Antibody Fv variants against the PH domain of mouse BMX

The site on the PH domain of the mouse tyrosine kinase BMX poses a problem of mixed chemistry. Acidic and basic side chains lie among leucines, tyrosines and a proline, so an antibody must cover nonpolar surface without stranding charges away from water. All structures and effects on binding here are computational judgments of a modelled interface, not measurements.

Target sequence: KSILEELLLKKSQQKKKMSPNNYKERLFVLTKTSLSYYEYDKMKRGSRKGSIEIKKIRCVEKVNLEEQTPVERQYPFQIVYKDGLLYVYASNEESRCQWLKALQKEIR

Starting Fv: VH: QVQLVQSGAEVKKPGASVKVSCKASGYTFTRDSAHWVRQAPGQGLEWMGRIIVDIDIIKYAPRLQDRVTMTRDTSTSTVYMELSSLRSEDTAVYYCARIGANPKMYWGQGTTVTVSS VL: DVVMTQSPLSLPVTLGQPASISCKSSQSVLKYRIVGTVNWFQQRPGQSPRRLIYEISKRASGVPDRFSGSGSGTDFTLKISRVEAEDVGVYYCMQEIYGISTFGQGTRLEIK

Backbone model:
């Protein structure tokens, strides 16, 4: 049973450099146990491209707008988890705040 | 001074295709997005699609996605919209609108496409 | 498909009076709550459109401060605090959800 679903832009786990090939649109789905992301095309959920157990998420937080923030996706936040770091980009502040609030509630 | 110049008016027959260009001058888009919007005579605006150029992400309006293709040529600061299988209902003024790193939105002058048998 | 419904479709206003244009999104029928960005555009007679408001309430560069945008959920509003002769034209809202944008049908503002 999903808590929140939204099509968001995701950056790969590269921590050092921005690359155009590092961005993907994904349908993000939050449940009480996991945060998963899927291909999404033509109004239909596709294959799952990744999943993070909620218990492995250490924190979620806004990150500063930088020269590396894509045009029209200028509300980034990060998800720090046991095995890495995920950058996610929202199109507006309300969406970013919704995700942060929902994730923070589920991780405790 | 930033200018967006679109290609000239076109007259097409049903079933043909049209490709409209939108060239920027006076501004170098290092990160940009471009929208295409059309307006049939006496009608409102219809969004056709958008390309976020710097990350190669394109979305098309669902009603047009099987017929529209958006491309770009970064060496000439030009974006393109091609509409295939033209119908009389596609008669419209086609506008491009572009956004760079600065959130100011620039609009082209519009390109009239007339589809008639 | 998201539908954006504007009201009124025709808005005659006396110079100096305030004006208000409403836009309602059909997104409330969607499976889950999504907050999309909303823009407002003005098209003066014979001209290309121009953006007045982006991200619901932010004024675009060069737009006079008599224009303001507000809203949340499914209901959005463009207000003009004091209508001037140059404000004649058609006003459109546009909402982006899942990367897909949809214009409202437009509101024609005229001076009485």
């Amino acid at each position: 049973k999903s808590i929140l679903e939204e099509l968001l832009l995701k950056k790969s786990q590269q921590k050092k450099k921005m690359s155009p090939n590092n961005y993907k649109e994904r349908l993000f789905v939050l449940t009480k146990t996991s945060l998963s992301y899927y291909e999404y095309d033509k109004m239909k959920r596709g294959s799952r491209k990744g999943s993070i157990e909620i218990k492995k998420i250490r924190c979620v937080e806004k990150v500063n707008l930088e020269e590396q923030t894509p045009v029209e996706r200028q509300y980034p936040f990060q998800i720090v988890y046991k095995d890495g770091l995920l950058y996610v980009y929202a199109s507006n502040e309300e969406s970013r705040c919704q995700w942060l609030k929902a994730l923070q509630k589920e991780i405790r | 001074q930033v200018q967006l110049v679109q290609s000239g008016a076109e007259v097409k027959k049903p079933g043909a295709s049209v490709k409209v260009s939108c060239k920027a001058s006076g501004y170098t888009f290092t990160r940009d997005s471009a929208h295409w919007v059309r307006q049939a005579p006496g009608q409102g605006l219809e969004w056709m699609g958008r390309i976020i150029v710097d990350i190669d992400i394109i979305k098309y309006a669902p009603r047009l996605q099987d017929r529209v293709t958006m491309t770009r040529d970064t060496s000439t600061s030009t974006v393109y919209m091609e509409l295939s299988s033209l119908r009389s209902e596609d008669t419209a003024v086609y506008y491009c609108a572009r956004i760079g790193a600065n959130p100011k939105m620039y609009w082209g002058q519009g390109t009239t496409v007339t589809v008639s048998s | 498909d998201v539908v954006m419904t504007q009201s009124p479709l025709s808005l005659p206003v006396t110079l100096g009076q305030p004006a208000s244009i409403s836009c309602k999104s059909s997104q409330s029928v969607l499976k889950y709550r999504i907050v999309g960005t909303v823009n407002w555009f003005q098209q003066r007679p014979g001209q290309s459109p121009r953006r007045l408001i982006y991200e619901i309430s932010k004024r675009a560069s060069g737009v006079p401060d008599r224009f303001s945008g507000s809203g949340s959920g499914t209901d959005f509003t463009l207000k003009i605090s004091r209508v001037e002769a140059e404000d004649v034209g058609v006003y459109y809202c546009m909402q982006e959800i899942y990367g897909i944008s949809t214009f409202g049908q437009g509101t024609r503002l005229e001076i009485k």

The prefixes H: and L: mark the binder's heavy and light chains, target residues have no prefix, and numbering is sequential along each chain. Each trial mutates the incumbent, the best design so far, which is initially the starting Fv. Mutations carry forward only when they improve on it.

In trial 1, H:R31E with H:I55R is predicted to make a poorer binder than the incumbent. H:R31 grazes the target loop around Q68, while H:I55 rests against L9, Y23 and P70. The variant cannot be placed reliably. Charge on that largely nonpolar patch may be costly, but the two effects are not separated.

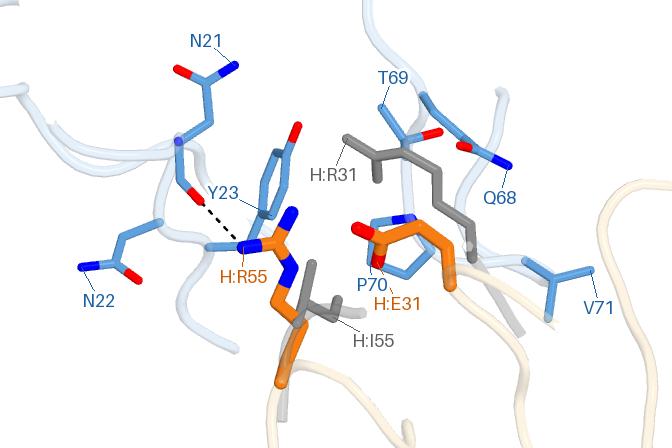
H:R31E and H:I55R near Y23, Q68 and P70, with old side chains gray, new ones orange and target residues blue. Only one of the repeated predictions is pictured each time, with dashes for its possible hydrogen bonds; only those that persist from model to model count as bonds in the text.

Trial 2 pairs L:R33S with L:G99P and is computed to be very harmful to binding. L:R33 only brushes L4 and Q98, L:G99 has no stable partner, and the variant's position is uncertain. Proline may restrict the loop's backbone, though the contacts alone give no explanation.

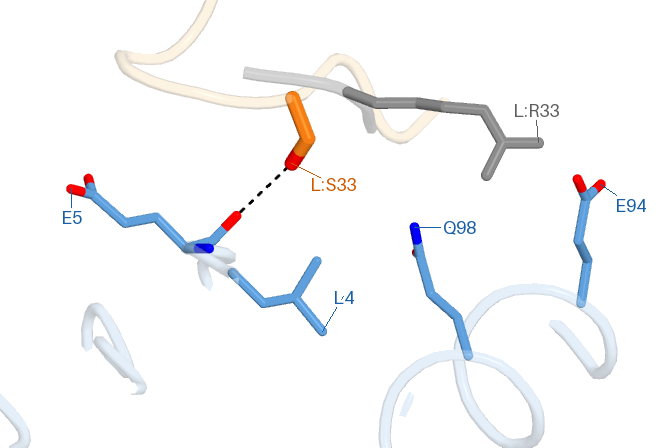
L:R33S near L4, E5 and Q98.

With H:R31N and L:V35Y in trial 3, modelled affinity declines steeply. Both original residues make marginal contact, L:V35 with E6, S95 and Q98, and no dependable complex emerges. Tyrosine could be too large for this spot between strand and helix, although H:R31N may contribute.

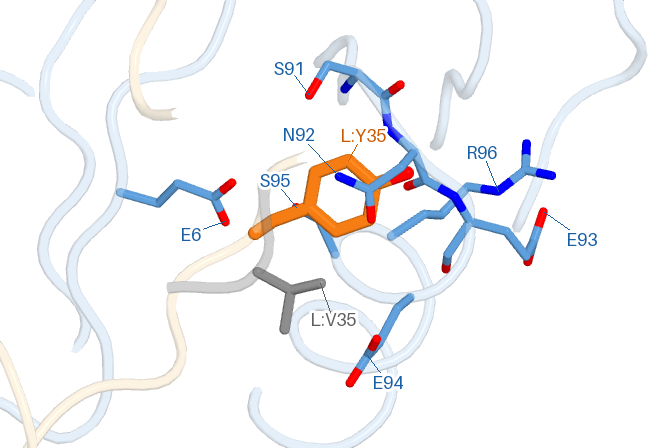
L:V35Y laid onto the earlier design's pose, near E6, E94 and S95.

For L:V35K alone, in trial 4, predicted affinity falls. Lysine might seem a match for nearby E6, but the variant has no well-defined binding geometry. A long, charged side chain probably suits this position less than a branched hydrocarbon does.

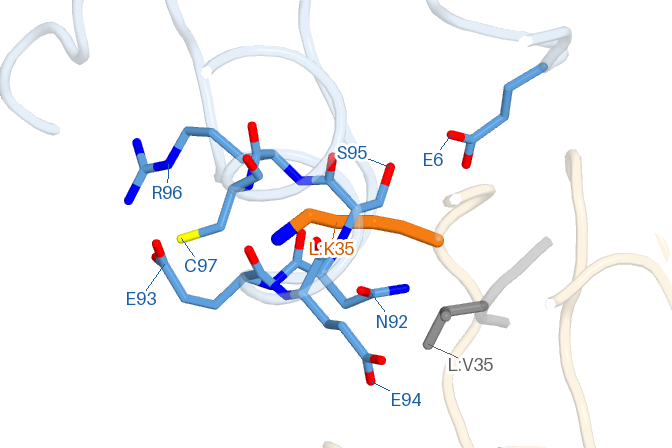
L:V35K laid onto the earlier design's pose, near E6, E93 and S95.

Trial 5 combines H:I57L and L:R33T, which in silico should lower affinity. H:I57 lies against E25, and L:R33 sits at the fringe of the interface. One mutation shifts a branch point and the other removes a charge; without a trustworthy complex, neither can be singled out.

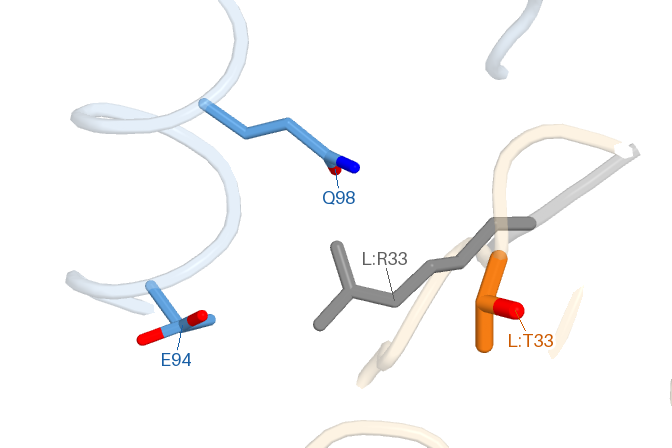
L:R33T near E94 and Q98.

In trial 6, L:E96W is predicted to leave a far poorer binder. The glutamate forms a salt bridge with R73, whereas the variant finds no settled orientation. The mutation removes that pairing, but the difficulty of housing a bulky indole may matter more.

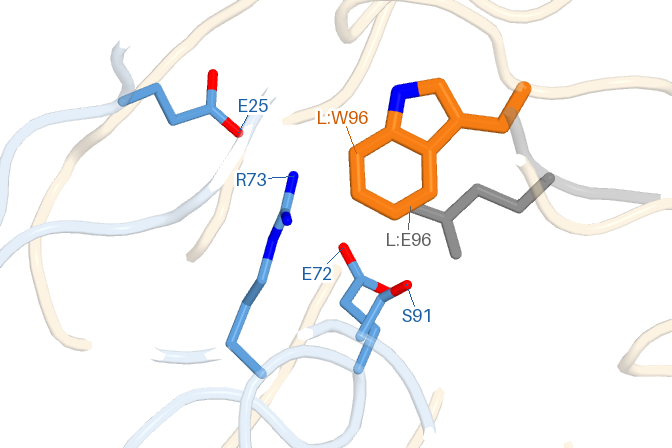
L:E96W near E25, E72 and R73.

L:K58L, in trial 7, is harmful to modelled binding. The lysine makes only glancing contact with Y75, and the leucine variant cannot be positioned with confidence. So slight a contact does not explain the loss.

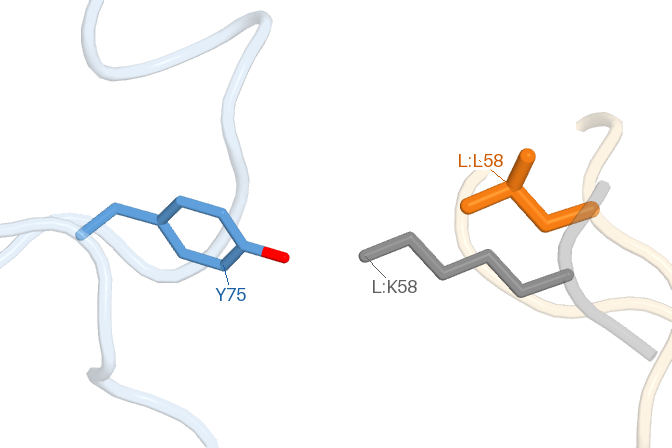
L:K58L beside Y75.

With L:V35R and L:Y98M in trial 8, computed affinity declines sharply. L:Y98 originally leans on L27, and the new contacts are unresolved. Arginine at L:35 plausibly shares the difficulty of lysine, while the part played by methionine is unknown.

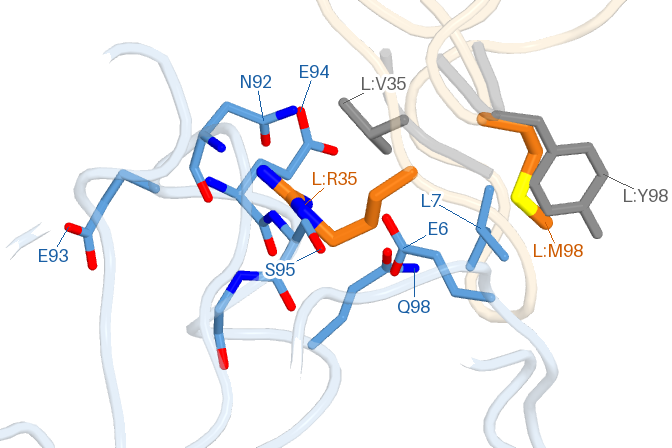
L:V35R and L:Y98M laid onto the earlier design's pose, near E6, L7 and S95.

For L:Y98L in trial 9, predicted affinity stays about level, and the incumbent remains. Leucine contacts Y40 in place of tyrosine's partner L27, apparently an even exchange. The salt bridge from L:E96 to R73 also disappears, which suggests that it is dispensable.

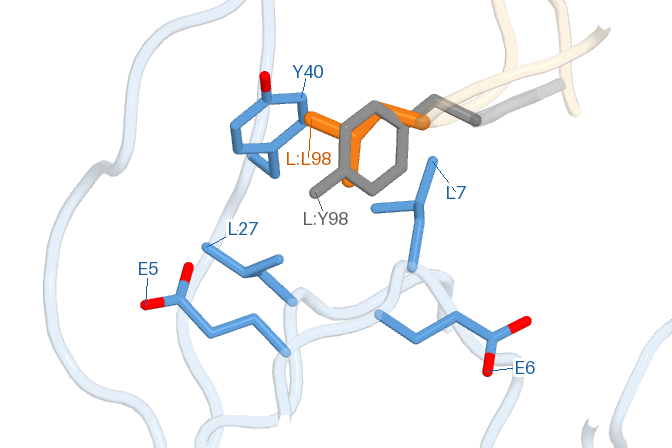
L:Y98L near L7, L27 and Y40.

Trial 10 introduces H:K59I and L:E55W, which are expected to lower affinity. H:K59 forms a salt bridge with E25, and L:E55 hydrogen-bonds to Y75. The variant's placement is doubtful, and replacing either charged partner with a hydrophobic group could account for the result.

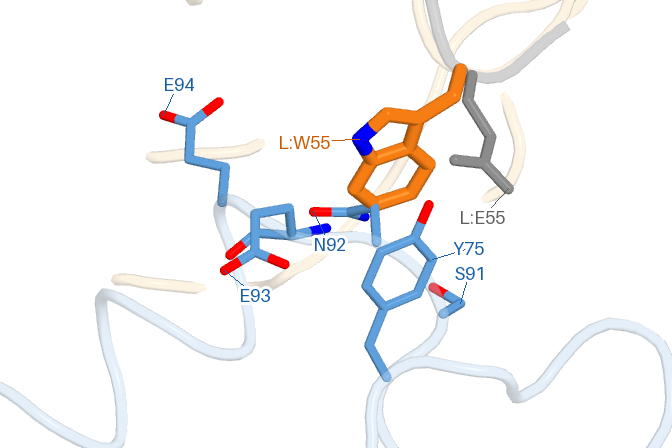
L:E55W laid onto the earlier design's pose, near Y75, N92 and E94.

In trial 11, H:I55R with H:G100R is predicted to give a much poorer binder. Arginine again replaces the isoleucine facing L9, Y23 and P70, while a second replaces a glycine that skims V71. No reliable arrangement results; misplaced charge and crowding are both plausible causes.

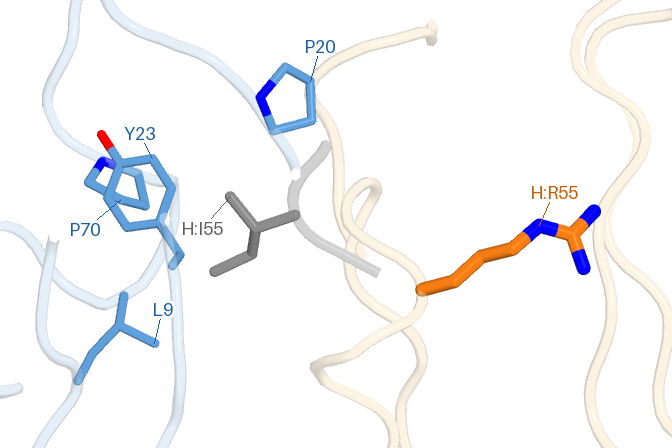
H:I55R laid onto the earlier design's pose, near L9, Y23 and P70.

Trial 12, H:I57R with H:G100N, is strongly detrimental to computed binding. Arginine could in principle pair with E25, which H:I57 contacts, but no credible complex supports this. Both variants that replace H:G100 fare badly, hinting at a need for glycine, although neither isolates it.

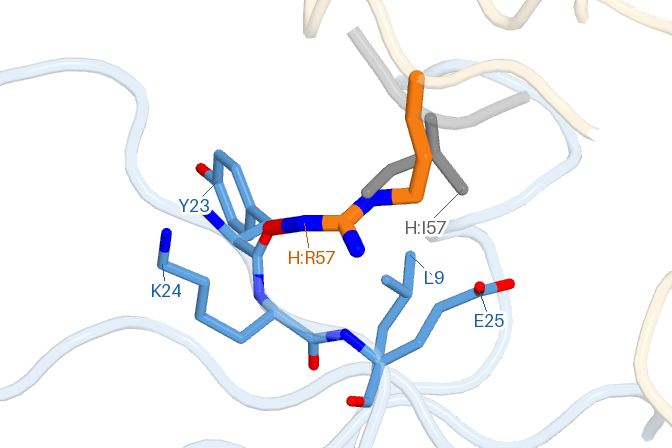
H:I57R near Y23, K24 and E25.

With L:V35I in trial 13, modelled affinity improves, and the variant becomes the incumbent. Where valine scarcely reaches the target, isoleucine nestles against L4, E6, Q98 and W99, and its backbone hydrogen-bonds to that of E5. The extra carbon appears to fill the space while keeping valine's branched, nonpolar character. Elsewhere H:I57 gains contact with K24, while the H:H35 hydrogen bond to E72, the H:I99 contact with E72 and the L:E96 salt bridge are lost.

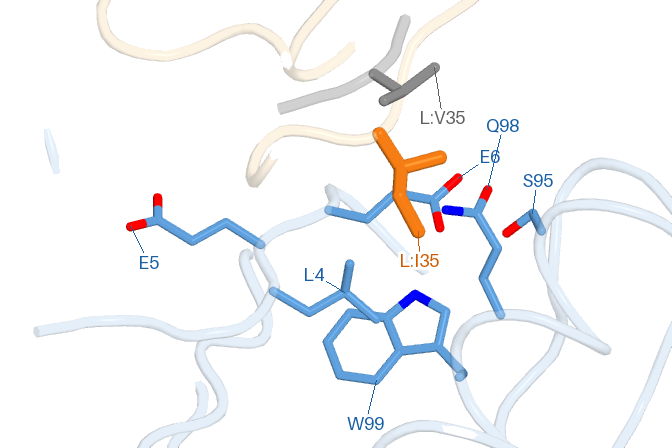
L:V35I near L4, E6, Q98 and W99, with the old binder laid onto the new pose.

For L:I34R in trial 14, predicted affinity falls far below that of the incumbent. L:I34 has only a faint contact with E5, and the variant's binding mode is unclear. The contacts offer little explanation, though arginine might disturb the loop that carries L:I35.

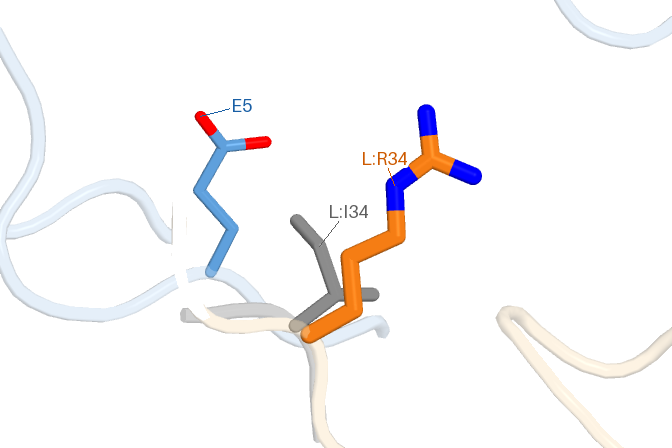
L:I34R beside E5.

Trial 15 joins H:P103K and L:Y98F, which in silico should raise affinity, and both carry forward. In the outgoing incumbent, L:Y98 hydrogen-bonds to E5 and contacts L27 and Y40. Phenylalanine gives up that bond but lies against E5, E6, L7, L27 and Y40. H:K103 lightly meets Y75 and S91, where proline had no consistent contact. The broader fit of the ring may explain the gain, but neither mutation is tested alone.

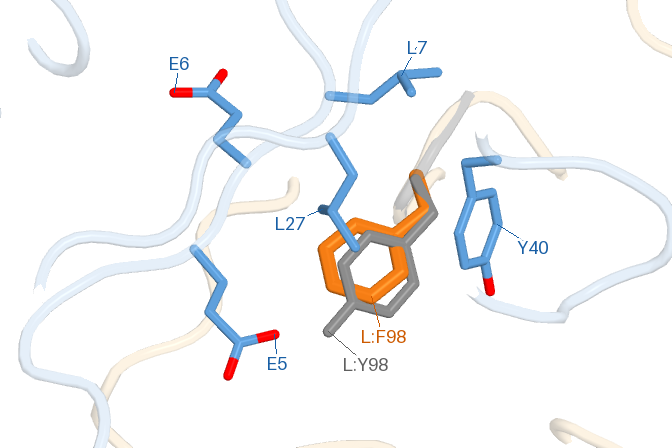
L:Y98F among E5, E6, L7, L27 and Y40.

In trial 16, L:G99W is predicted to produce a far weaker binder. Glycine just reaches L7, whereas tryptophan hydrogen-bonds to the L7 backbone and presses against L7, L9, E25 and R73. H:R50 switches its salt bridge from E25 to E72, H:H35 regains E72 and L:Y32 meets E5. Meanwhile, H:K59 loses a hydrogen bond to the Y40 backbone and H:P62 leaves M43. The indole seems to win local contacts at the expense of the wider fit.

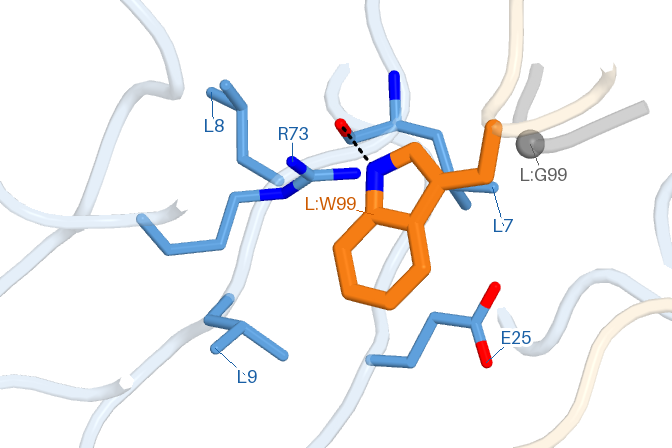
L:G99W near L7, L9, E25 and R73.

H:I55F, in trial 17, benefits computed binding and enters the incumbent. Phenylalanine keeps isoleucine's contacts with Y23 and P70 and exchanges L9 for T69, while L:F98 loses L7. Aromatic rings associate well with tyrosine and proline, which may underlie the gain.

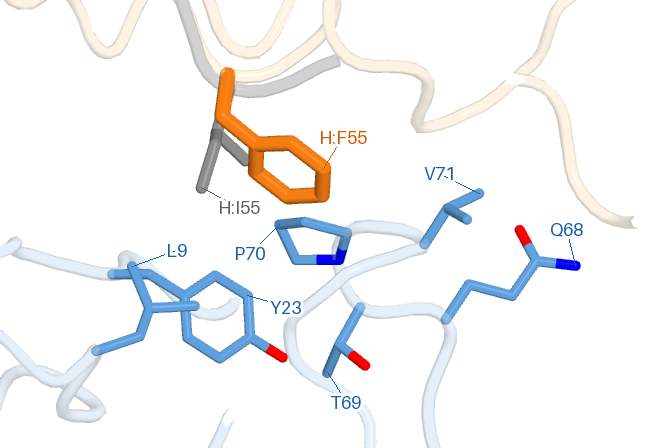
H:I55F near L9, Y23, T69 and P70.

With H:K59W and L:Y32T in trial 18, modelled affinity declines greatly. H:K59 lies along L7 and pairs with E25, and L:Y32 contacts K1. The variant has no convincing placement. Loss of the E25 salt bridge is a possible cause shared with trial 10, though each includes a second mutation.

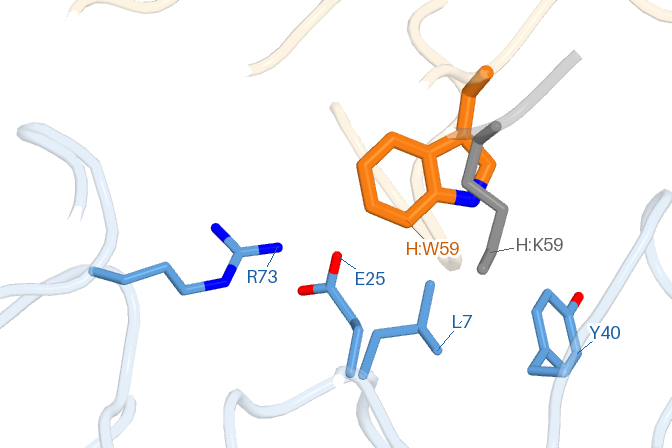
H:K59W near L7, E25 and Y40.

The best design overall comes from trial 17 and carries H:I55F, H:P103K, L:V35I and L:Y98F. It is predicted to bind far better than the starting Fv, and its interface is modelled with confidence.

Final Fv: VH: QVQLVQSGAEVKKPGASVKVSCKASGYTFTRDSAHWVRQAPGQGLEWMGRIIVDFDIIKYAPRLQDRVTMTRDTSTSTVYMELSSLRSEDTAVYYCARIGANKKMYWGQGTTVTVSS VL: DVVMTQSPLSLPVTLGQPASISCKSSQSVLKYRIIGTVNWFQQRPGQSPRRLIYEISKRASGVPDRFSGSGSGTDFTLKISRVEAEDVGVYYCMQEIFGISTFGQGTRLEIK

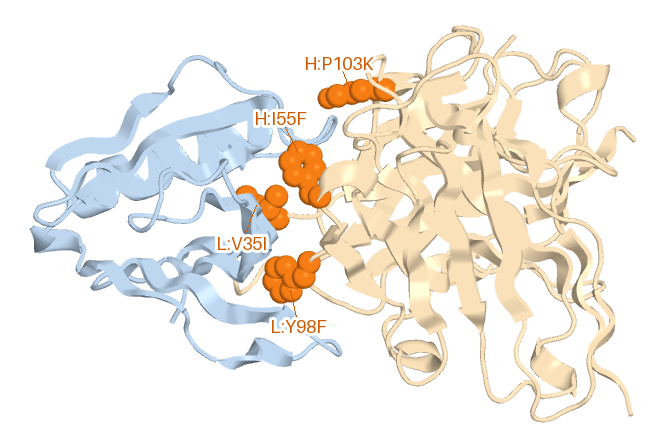
The final complex, with the target pale blue, the binder pale orange and side chains that differ from the start as orange spheres.

The predictions favor nonpolar side chains matched in shape to separate patches of this target. The clearest preferences are isoleucine at L:35, against L4, E6, Q98 and W99, and phenylalanine at H:55, against Y23, T69 and P70. L:98 accepts a hydrophobic group near L27 and Y40, with phenylalanine favored in combination with H:K103.

Polar contacts surround these patches in the final model. H:R50 and H:K59 pair with E25, L:K58 pairs with E94, H:S33 hydrogen-bonds to E72, and H:R31 follows the loop from Q68 to V71. The predictions support keeping these residues, although only L:K58 among them is mutated alone. They disfavor long cationic side chains at L:34 and L:35 and tryptophan at L:96 or L:99. On the weaker evidence of paired mutations, they also disfavor arginine at H:55 or H:57 and replacement of H:G100.